The target is a GyrI-like small molecule binding domain-containing protein, or possibly one domain of it: MNMLEMVDAYFQDAGLYDGWTSQLQFWNDTGDGNEQFIVLQSNGGTQVMDELGGDFYFSLYVVGKHGQYNVADVDAKALEIIEYIKTHPIDSCVNYIQLQAPLGRPMLTEEKRPVHELLLRVVK

The starting binder is a nanobody (VHH): QLQLVETGGGLVKPGGSLRLSCVVSGFDINEYSMAWVRQAPGKELEWVSSINQIMRFIYYEDSVKGRFTISTDNAKNTLYLQMSSLKPEDTAVYYCARILLVQSPDEDWIAHWGQGTQVTVSS

Residues are numbered sequentially along each chain, without an antibody numbering scheme. Every structure and change in binding described here comes from computation, not experiment.

The site spans several target strands, which present V39, Y57, Y61, M107, E117 and L119, and loops carrying F26, W27, N43 and E110. The binder's CDR2 lies against the region around target W27 and Y61, while its CDR3 covers target Y57, E117 and L119. Each trial makes one or two swaps in the parent, the best design so far. Swaps always name binder residues.

## Trial 1: L101P and W109G

With L101P and W109G in CDR3, predicted binding is far weaker. In the parent, L101 rests on target E117 and L119, and W109 on target Q100 and L119. The variant cannot be placed reliably, so its contacts are unknown. Proline restricts the backbone and glycine loosens it, so the pair may disturb the loop as well as strip away nonpolar surface.

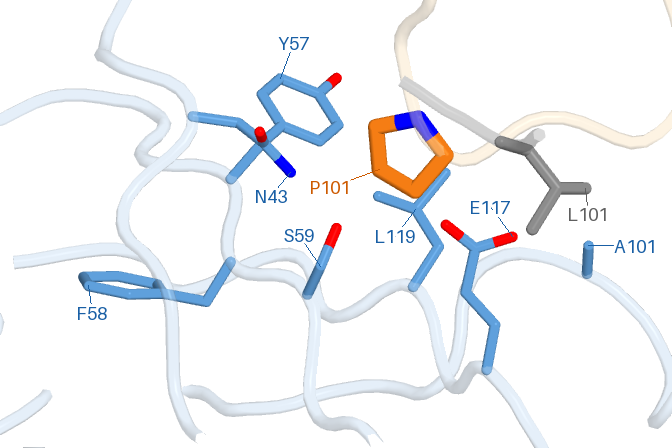
L101P, laid onto the parent's pose near target S59, E117 and L119, with the old side chain gray, the new one orange and target residues blue. Each close-up shows one of several predicted models, with close polar atoms joined by dashes; the text follows the consensus of the predictions, so the two can differ.

## Trial 2: N30S and Y32Q

The CDR1 swaps N30S and Y32Q are predicted to boost binding. Binder Y32 only grazes target S42, and N30, S30 and Q32 make no lasting contact. Elsewhere, binder R56 gains a hydrogen bond between its backbone and that of target E110. The swapped residues' own contacts do not explain the gain, which may be indirect. Both swaps are carried forward in the new parent.

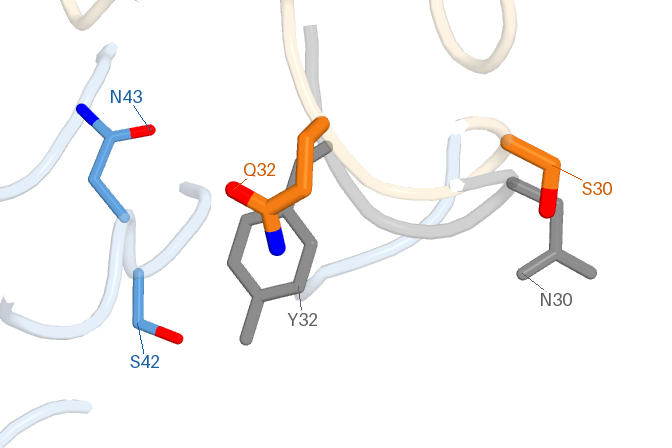
Y32Q and N30S, with target S42 and N43.

## Trial 3: N52H and R56G

A variant with N52H and R56G in CDR2 is predicted to bind more weakly. Histidine keeps the hydrogen bond from position 52 to target Y61 and adds one to target Q41. Glycine, however, gives up everything R56 does on the target: salt bridges to D29 and E111, packing against W27 and E110, and the backbone bond to E110. Removing a positive charge from this acidic patch is a plausible cause, though the swaps are not tested separately.

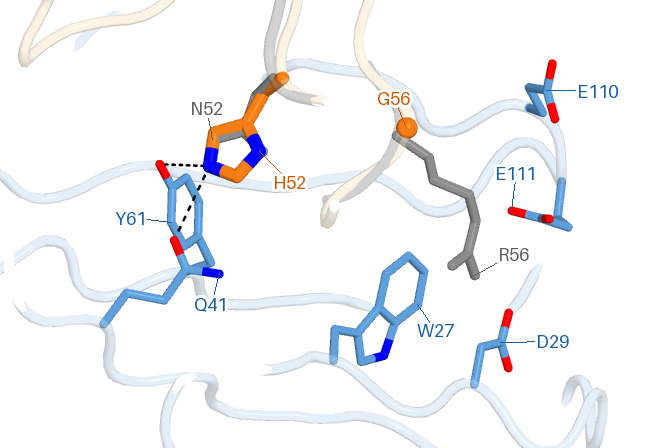
R56G and N52H, with target W27, D29, Q41, Y61, E110 and E111.

## Trial 4: M55T and Q103W

Together, M55T in CDR2 and Q103W in CDR3 are predicted to diminish binding sharply. The parent's M55 nestles against target W27, V39 and Y61, while its Q103 contacts target M107 and hydrogen-bonds to the backbone of target R105. No dependable bound arrangement emerges for the variant. Threonine may be too short to replace methionine, tryptophan may be too bulky to replace glutamine, or both.

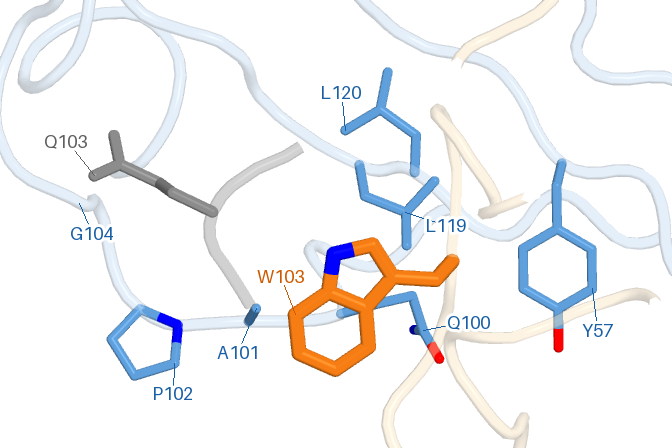
Q103W, laid onto the parent's pose near target Y57, Q100, P102 and L119.

## Trial 5: F57L

Predicted binding is stronger with F57L in CDR2. Phenylalanine lies against target Y61, M107 and V115; leucine keeps those partners and also reaches target T109. A smaller, branched hydrophobic side chain seems to fit this largely nonpolar patch better than a flat ring. F57L joins N30S and Y32Q in the parent.

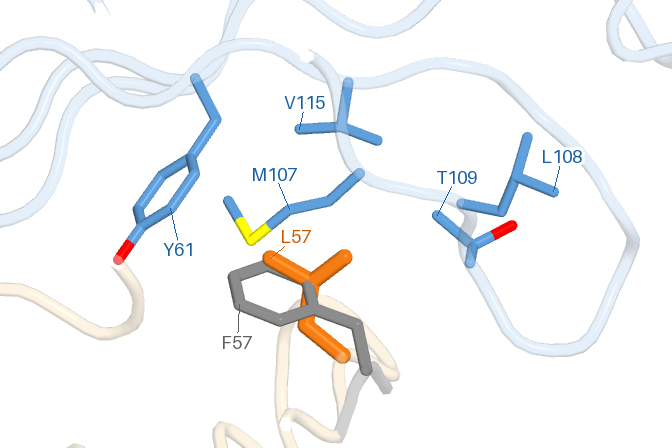
F57L, with target Y61, M107, T109 and V115.

## Trial 6: I54N

The CDR2 swap I54N leaves predicted binding about the same. Isoleucine leans on target F26 and W27. Asparagine still meets F26 and forms hydrogen bonds to target Q41 and the W27 backbone. Binder N52 also gains a bond to target Q41, and binder R98 to the backbone of target G45. Polar groups must shed water to pair up, which may be why the added bonds bring no net benefit. The swap is not kept.

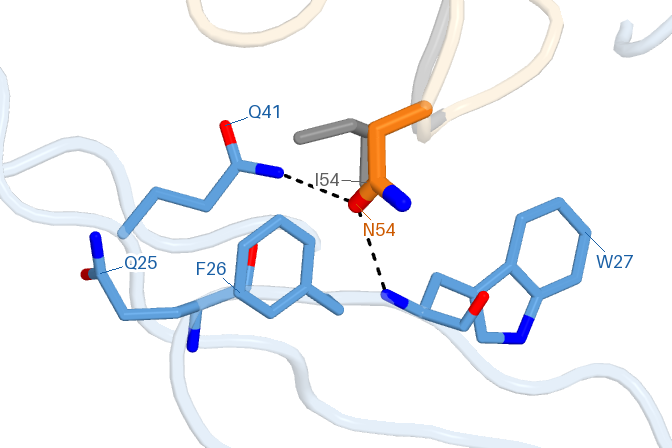
I54N, with target Q25, F26, W27 and Q41.

## Trial 7: S33H and L100G

Combining S33H in CDR1 with L100G in CDR3 makes predicted binding much weaker. In the parent, S33 only brushes target Y61, whereas L100 sits against target N43, Y57 and L119. The variant's position on the target is uncertain. Losing the leucine side chain is a likely cost, but crowding by the larger histidine could contribute.

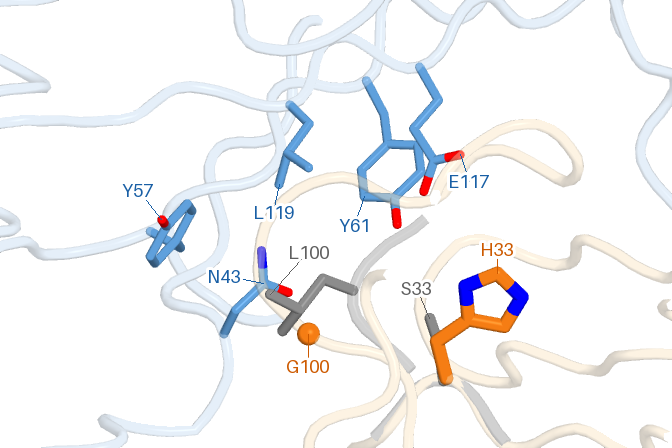
L100G and S33H, laid onto the parent's pose near target N43, Y57, Y61 and L119.

## Trial 8: L101G

On its own, L101G in CDR3 is predicted to diminish binding. Leucine presses against target E117 and L119, while glycine only skims these and target S59. The neighbors change too: binder L100 loses its packing against target L119, and binder V102 against target E117. New hydrogen bonds, including those from the L100 backbone to target N43 and S59, do not make up the difference. L101 appears to help seat this whole stretch of loop.

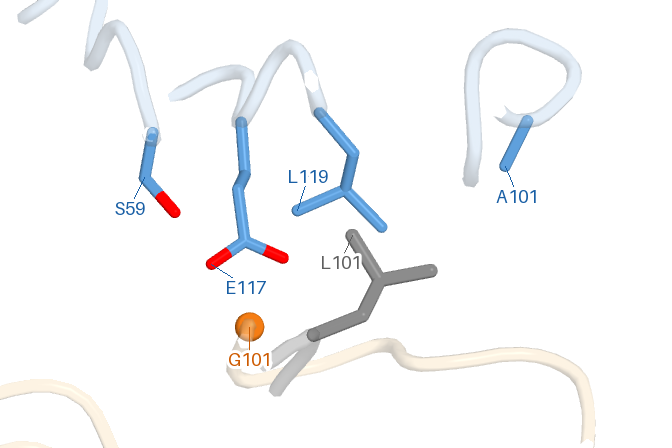
L101G, with target S59, A101, E117 and L119.

## Trial 9: I54N and W109N

Pairing I54N in CDR2 with W109N in CDR3 leaves predicted binding essentially unchanged. Binder N54 stays against target F26 and W27 and again bonds to target Q41 and the W27 backbone. Binder N109 has only a faint contact with target L119, where tryptophan covers both Q100 and L119. Since I54N alone is neutral, the large ring seems to contribute little. Neither swap is adopted.

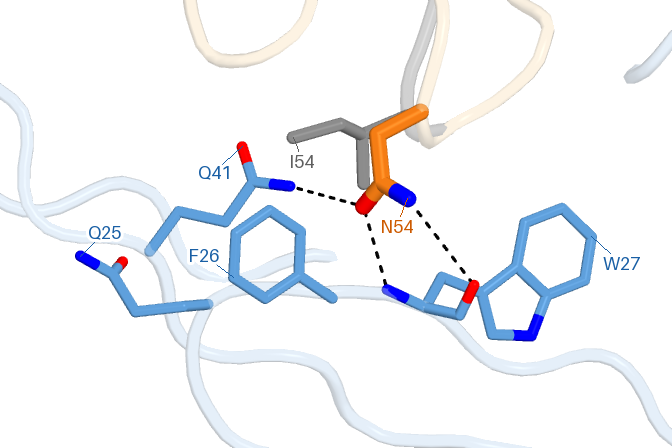
I54N in the paired variant, with target Q25, F26, W27 and Q41.

## Trial 10: M55L and R56S

With M55L and R56S in CDR2, the nanobody is predicted to bind far more weakly. Leucine retains target W27 and Y61 but misses V39. Serine hardly reaches target E110, giving up arginine's packing, its backbone bond and its salt bridge to target E111. Contacts gained elsewhere, with target Q41 and A101, do not compensate. Both swaps remove interactions, and this trial alone cannot divide the cost between them.

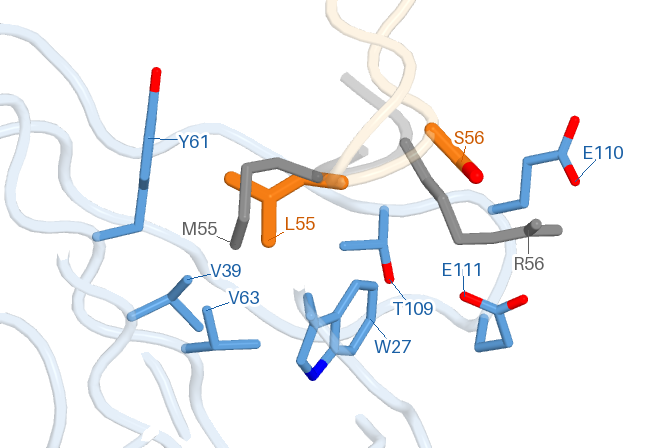
M55L and R56S, with target W27, V39, Y61, E110 and E111.

## Trial 11: I58T

Predicted binding holds about level with I58T in CDR2. Isoleucine makes only glancing contact with target E110, and threonine has no consistent partner, as suits a position on the fringe. Binder E31 loses contact with target F26, and binder I54 with target W27, at no evident cost. The parent keeps I58.

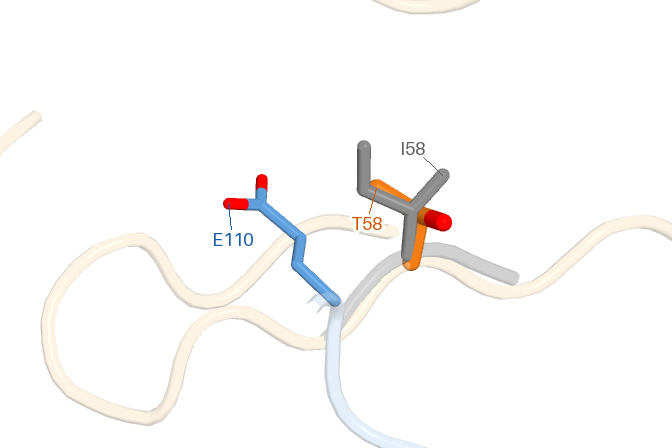
I58T, with target E110.

## Trial 12: I54N and E107P

I54N in CDR2 plus E107P in CDR3 makes no appreciable difference to predicted binding. Binder N54 repeats its hydrogen bonds to target Q41 and the W27 backbone, while keeping isoleucine's aromatic partners. At binder position 107, neither glutamate nor proline engages the target steadily, and the loop apparently tolerates a stiffer backbone there. The parent stays as it is.

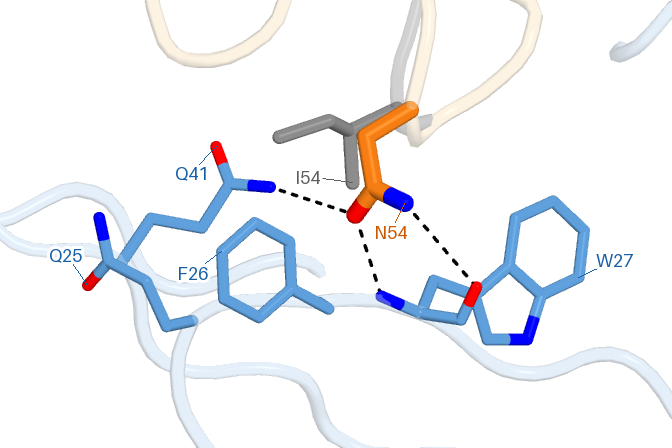
I54N in the variant that also carries E107P, with target Q25, F26, W27 and Q41.

## Trial 13: N52W and R98N

The swaps N52W in CDR2 and R98N in CDR3 give weaker predicted binding. Where asparagine 52 bonds to target Y61, tryptophan both bonds to and lies against target Q41 and Y61. Binder N98 loses arginine's light touch on target N43, G44 and T46. Binder D62 gains a salt bridge to target R105, but binder E31, I54 and L100 lose their packing against target F26, W27 and L119, respectively. The pair may shift the binder, so that local gains come at the expense of the wider fit.

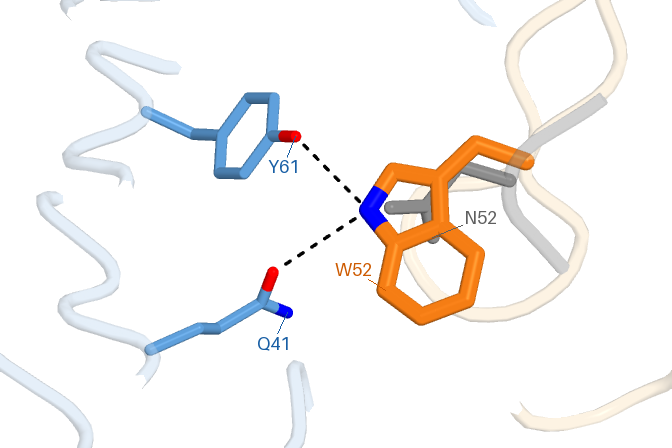
N52W, with target Q41 and Y61.

## Trial 14: L100N

The single CDR3 swap L100N is predicted to diminish binding greatly. Leucine fits against target N43, Y57 and L119; the variant has no trustworthy placement from which to read contacts. Asparagine is close to leucine in size but polar, so the result suggests that this spot needs hydrophobic surface. That reading also fits trial 7, in which glycine takes this position.

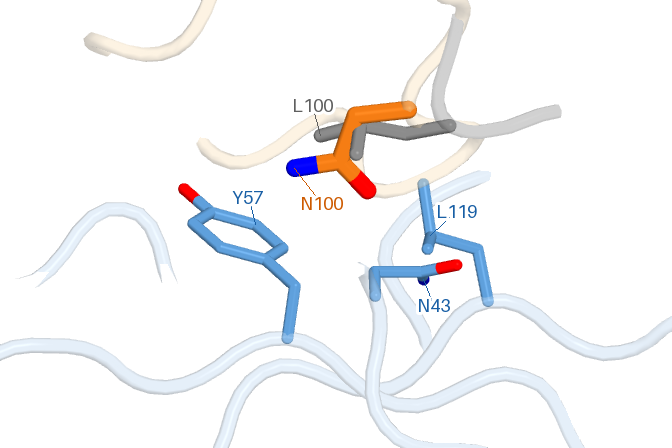
L100N, laid onto the parent's pose near target N43, Y57 and L119.

## Trial 15: W109N

With only W109N in CDR3, the nanobody is predicted to bind about as tightly as the parent. Tryptophan's packing against target Q100 and L119 dwindles to a slight contact with L119, and binder L57 loses target V115. As in trial 9, the ring appears dispensable: a large side chain can touch the target without adding much. The swap offers no gain and is not kept.

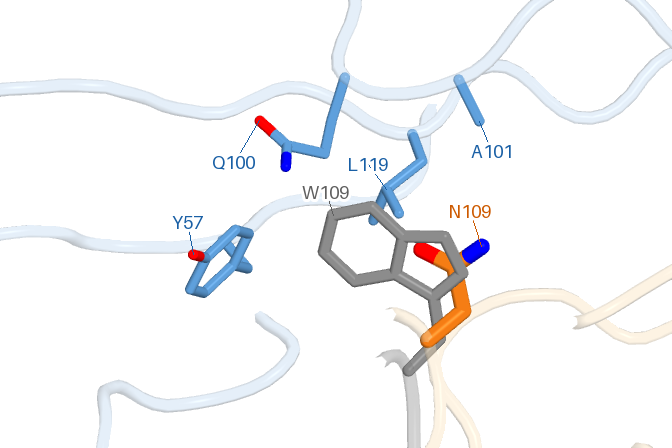
W109N, with target Y57, Q100, A101 and L119.

## Trial 16: E31G and N52R

Predicted binding is far weaker after E31G in CDR1 and N52R in CDR2. Glycine drops glutamate's contact with target F26, and arginine merely brushes target Y61 where asparagine forms a hydrogen bond. Binder I54 also comes away from target F26 and W27, and binder R56 loses its backbone bond to target E110. A long, charged side chain at 52 may displace CDR2, although its effect cannot be separated from that of E31G.

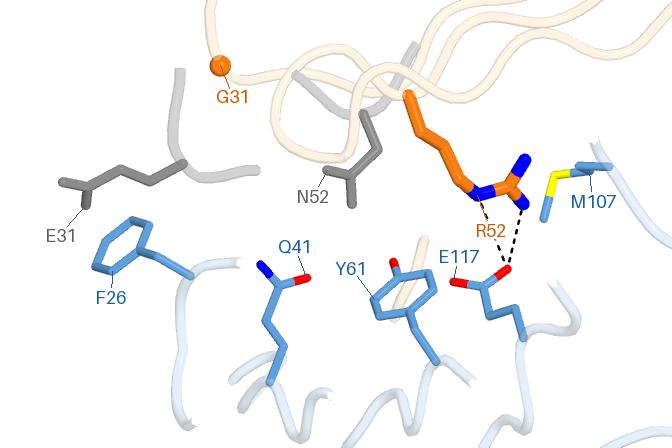
N52R and E31G, with target F26, Q41, Y61, M107 and E117.

## Trial 17: M55L

M55L alone in CDR2 is predicted to diminish binding severely. As in trial 10, leucine keeps target W27 and Y61 but loses V39. Nearby, binder I54 loses target W27, binder L57 loses target Y61, and binder R56 loses its backbone bond to target E110. This swap is thus enough for a large loss without R56S. Methionine's slender, flexible chain probably reaches where branched leucine or threonine cannot, letting the rest of CDR2 settle.

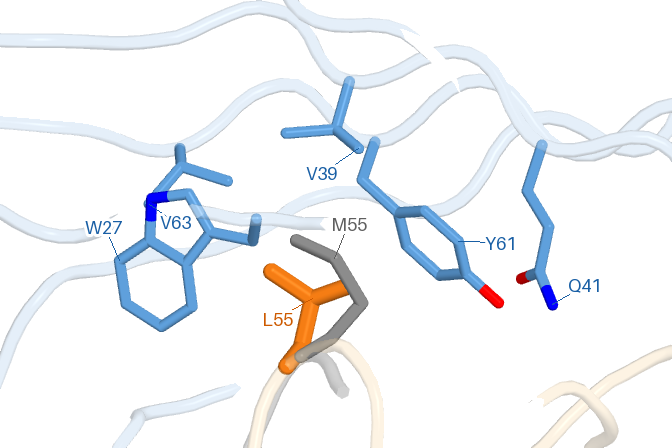
M55L, with target W27, V39, Q41, Y61 and V63.

## The resulting design

The best design carries N30S, Y32Q and F57L: QLQLVETGGGLVKPGGSLRLSCVVSGFDISEQSMAWVRQAPGKELEWVSSINQIMRLIYYEDSVKGRFTISTDNAKNTLYLQMSSLKPEDTAVYYCARILLVQSPDEDWIAHWGQGTQVTVSS

It is predicted to bind far more tightly than the starting nanobody, with moderate confidence in the modelled interface.

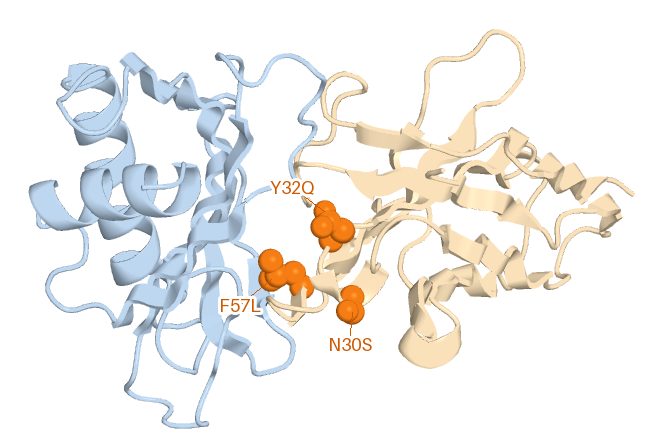
The whole final complex, with the target pale blue, the binder pale orange and the side chains changed by N30S, Y32Q and F57L as orange spheres.

## What this target wants

The predictions favor closely fitting hydrophobic side chains in both CDR2 and CDR3. In CDR2, that means methionine at 55 against target W27, V39 and Y61, and leucine over phenylalanine at 57 against target Y61, M107, T109 and V115. In CDR3, it means leucines at 100 and 101, covering target Y57, E117 and L119. Single swaps support each of these choices.

Paired swaps give more tentative support to a compact asparagine at binder position 52 bonding to target Y61, arginine at 56 facing acidic target E110 and E111, and glutamine at 103 bonding to the target R105 backbone. Binder S30 and Q32 are favored together despite lacking steady contacts. Binder V102 makes a backbone hydrogen bond to target E117 but is untested. Binder positions 54, 58, 107 and 109 accept the swaps tried, without benefit.

The predictions argue against leucine at binder position 55, a polar residue such as asparagine at 100, glycine at 101 and, less certainly, bulky residues at 52 or small ones at 56. They favor preserving the hydrophobic fit over adding hydrogen bonds to target Q41, which appear in several variants without strengthening predicted binding.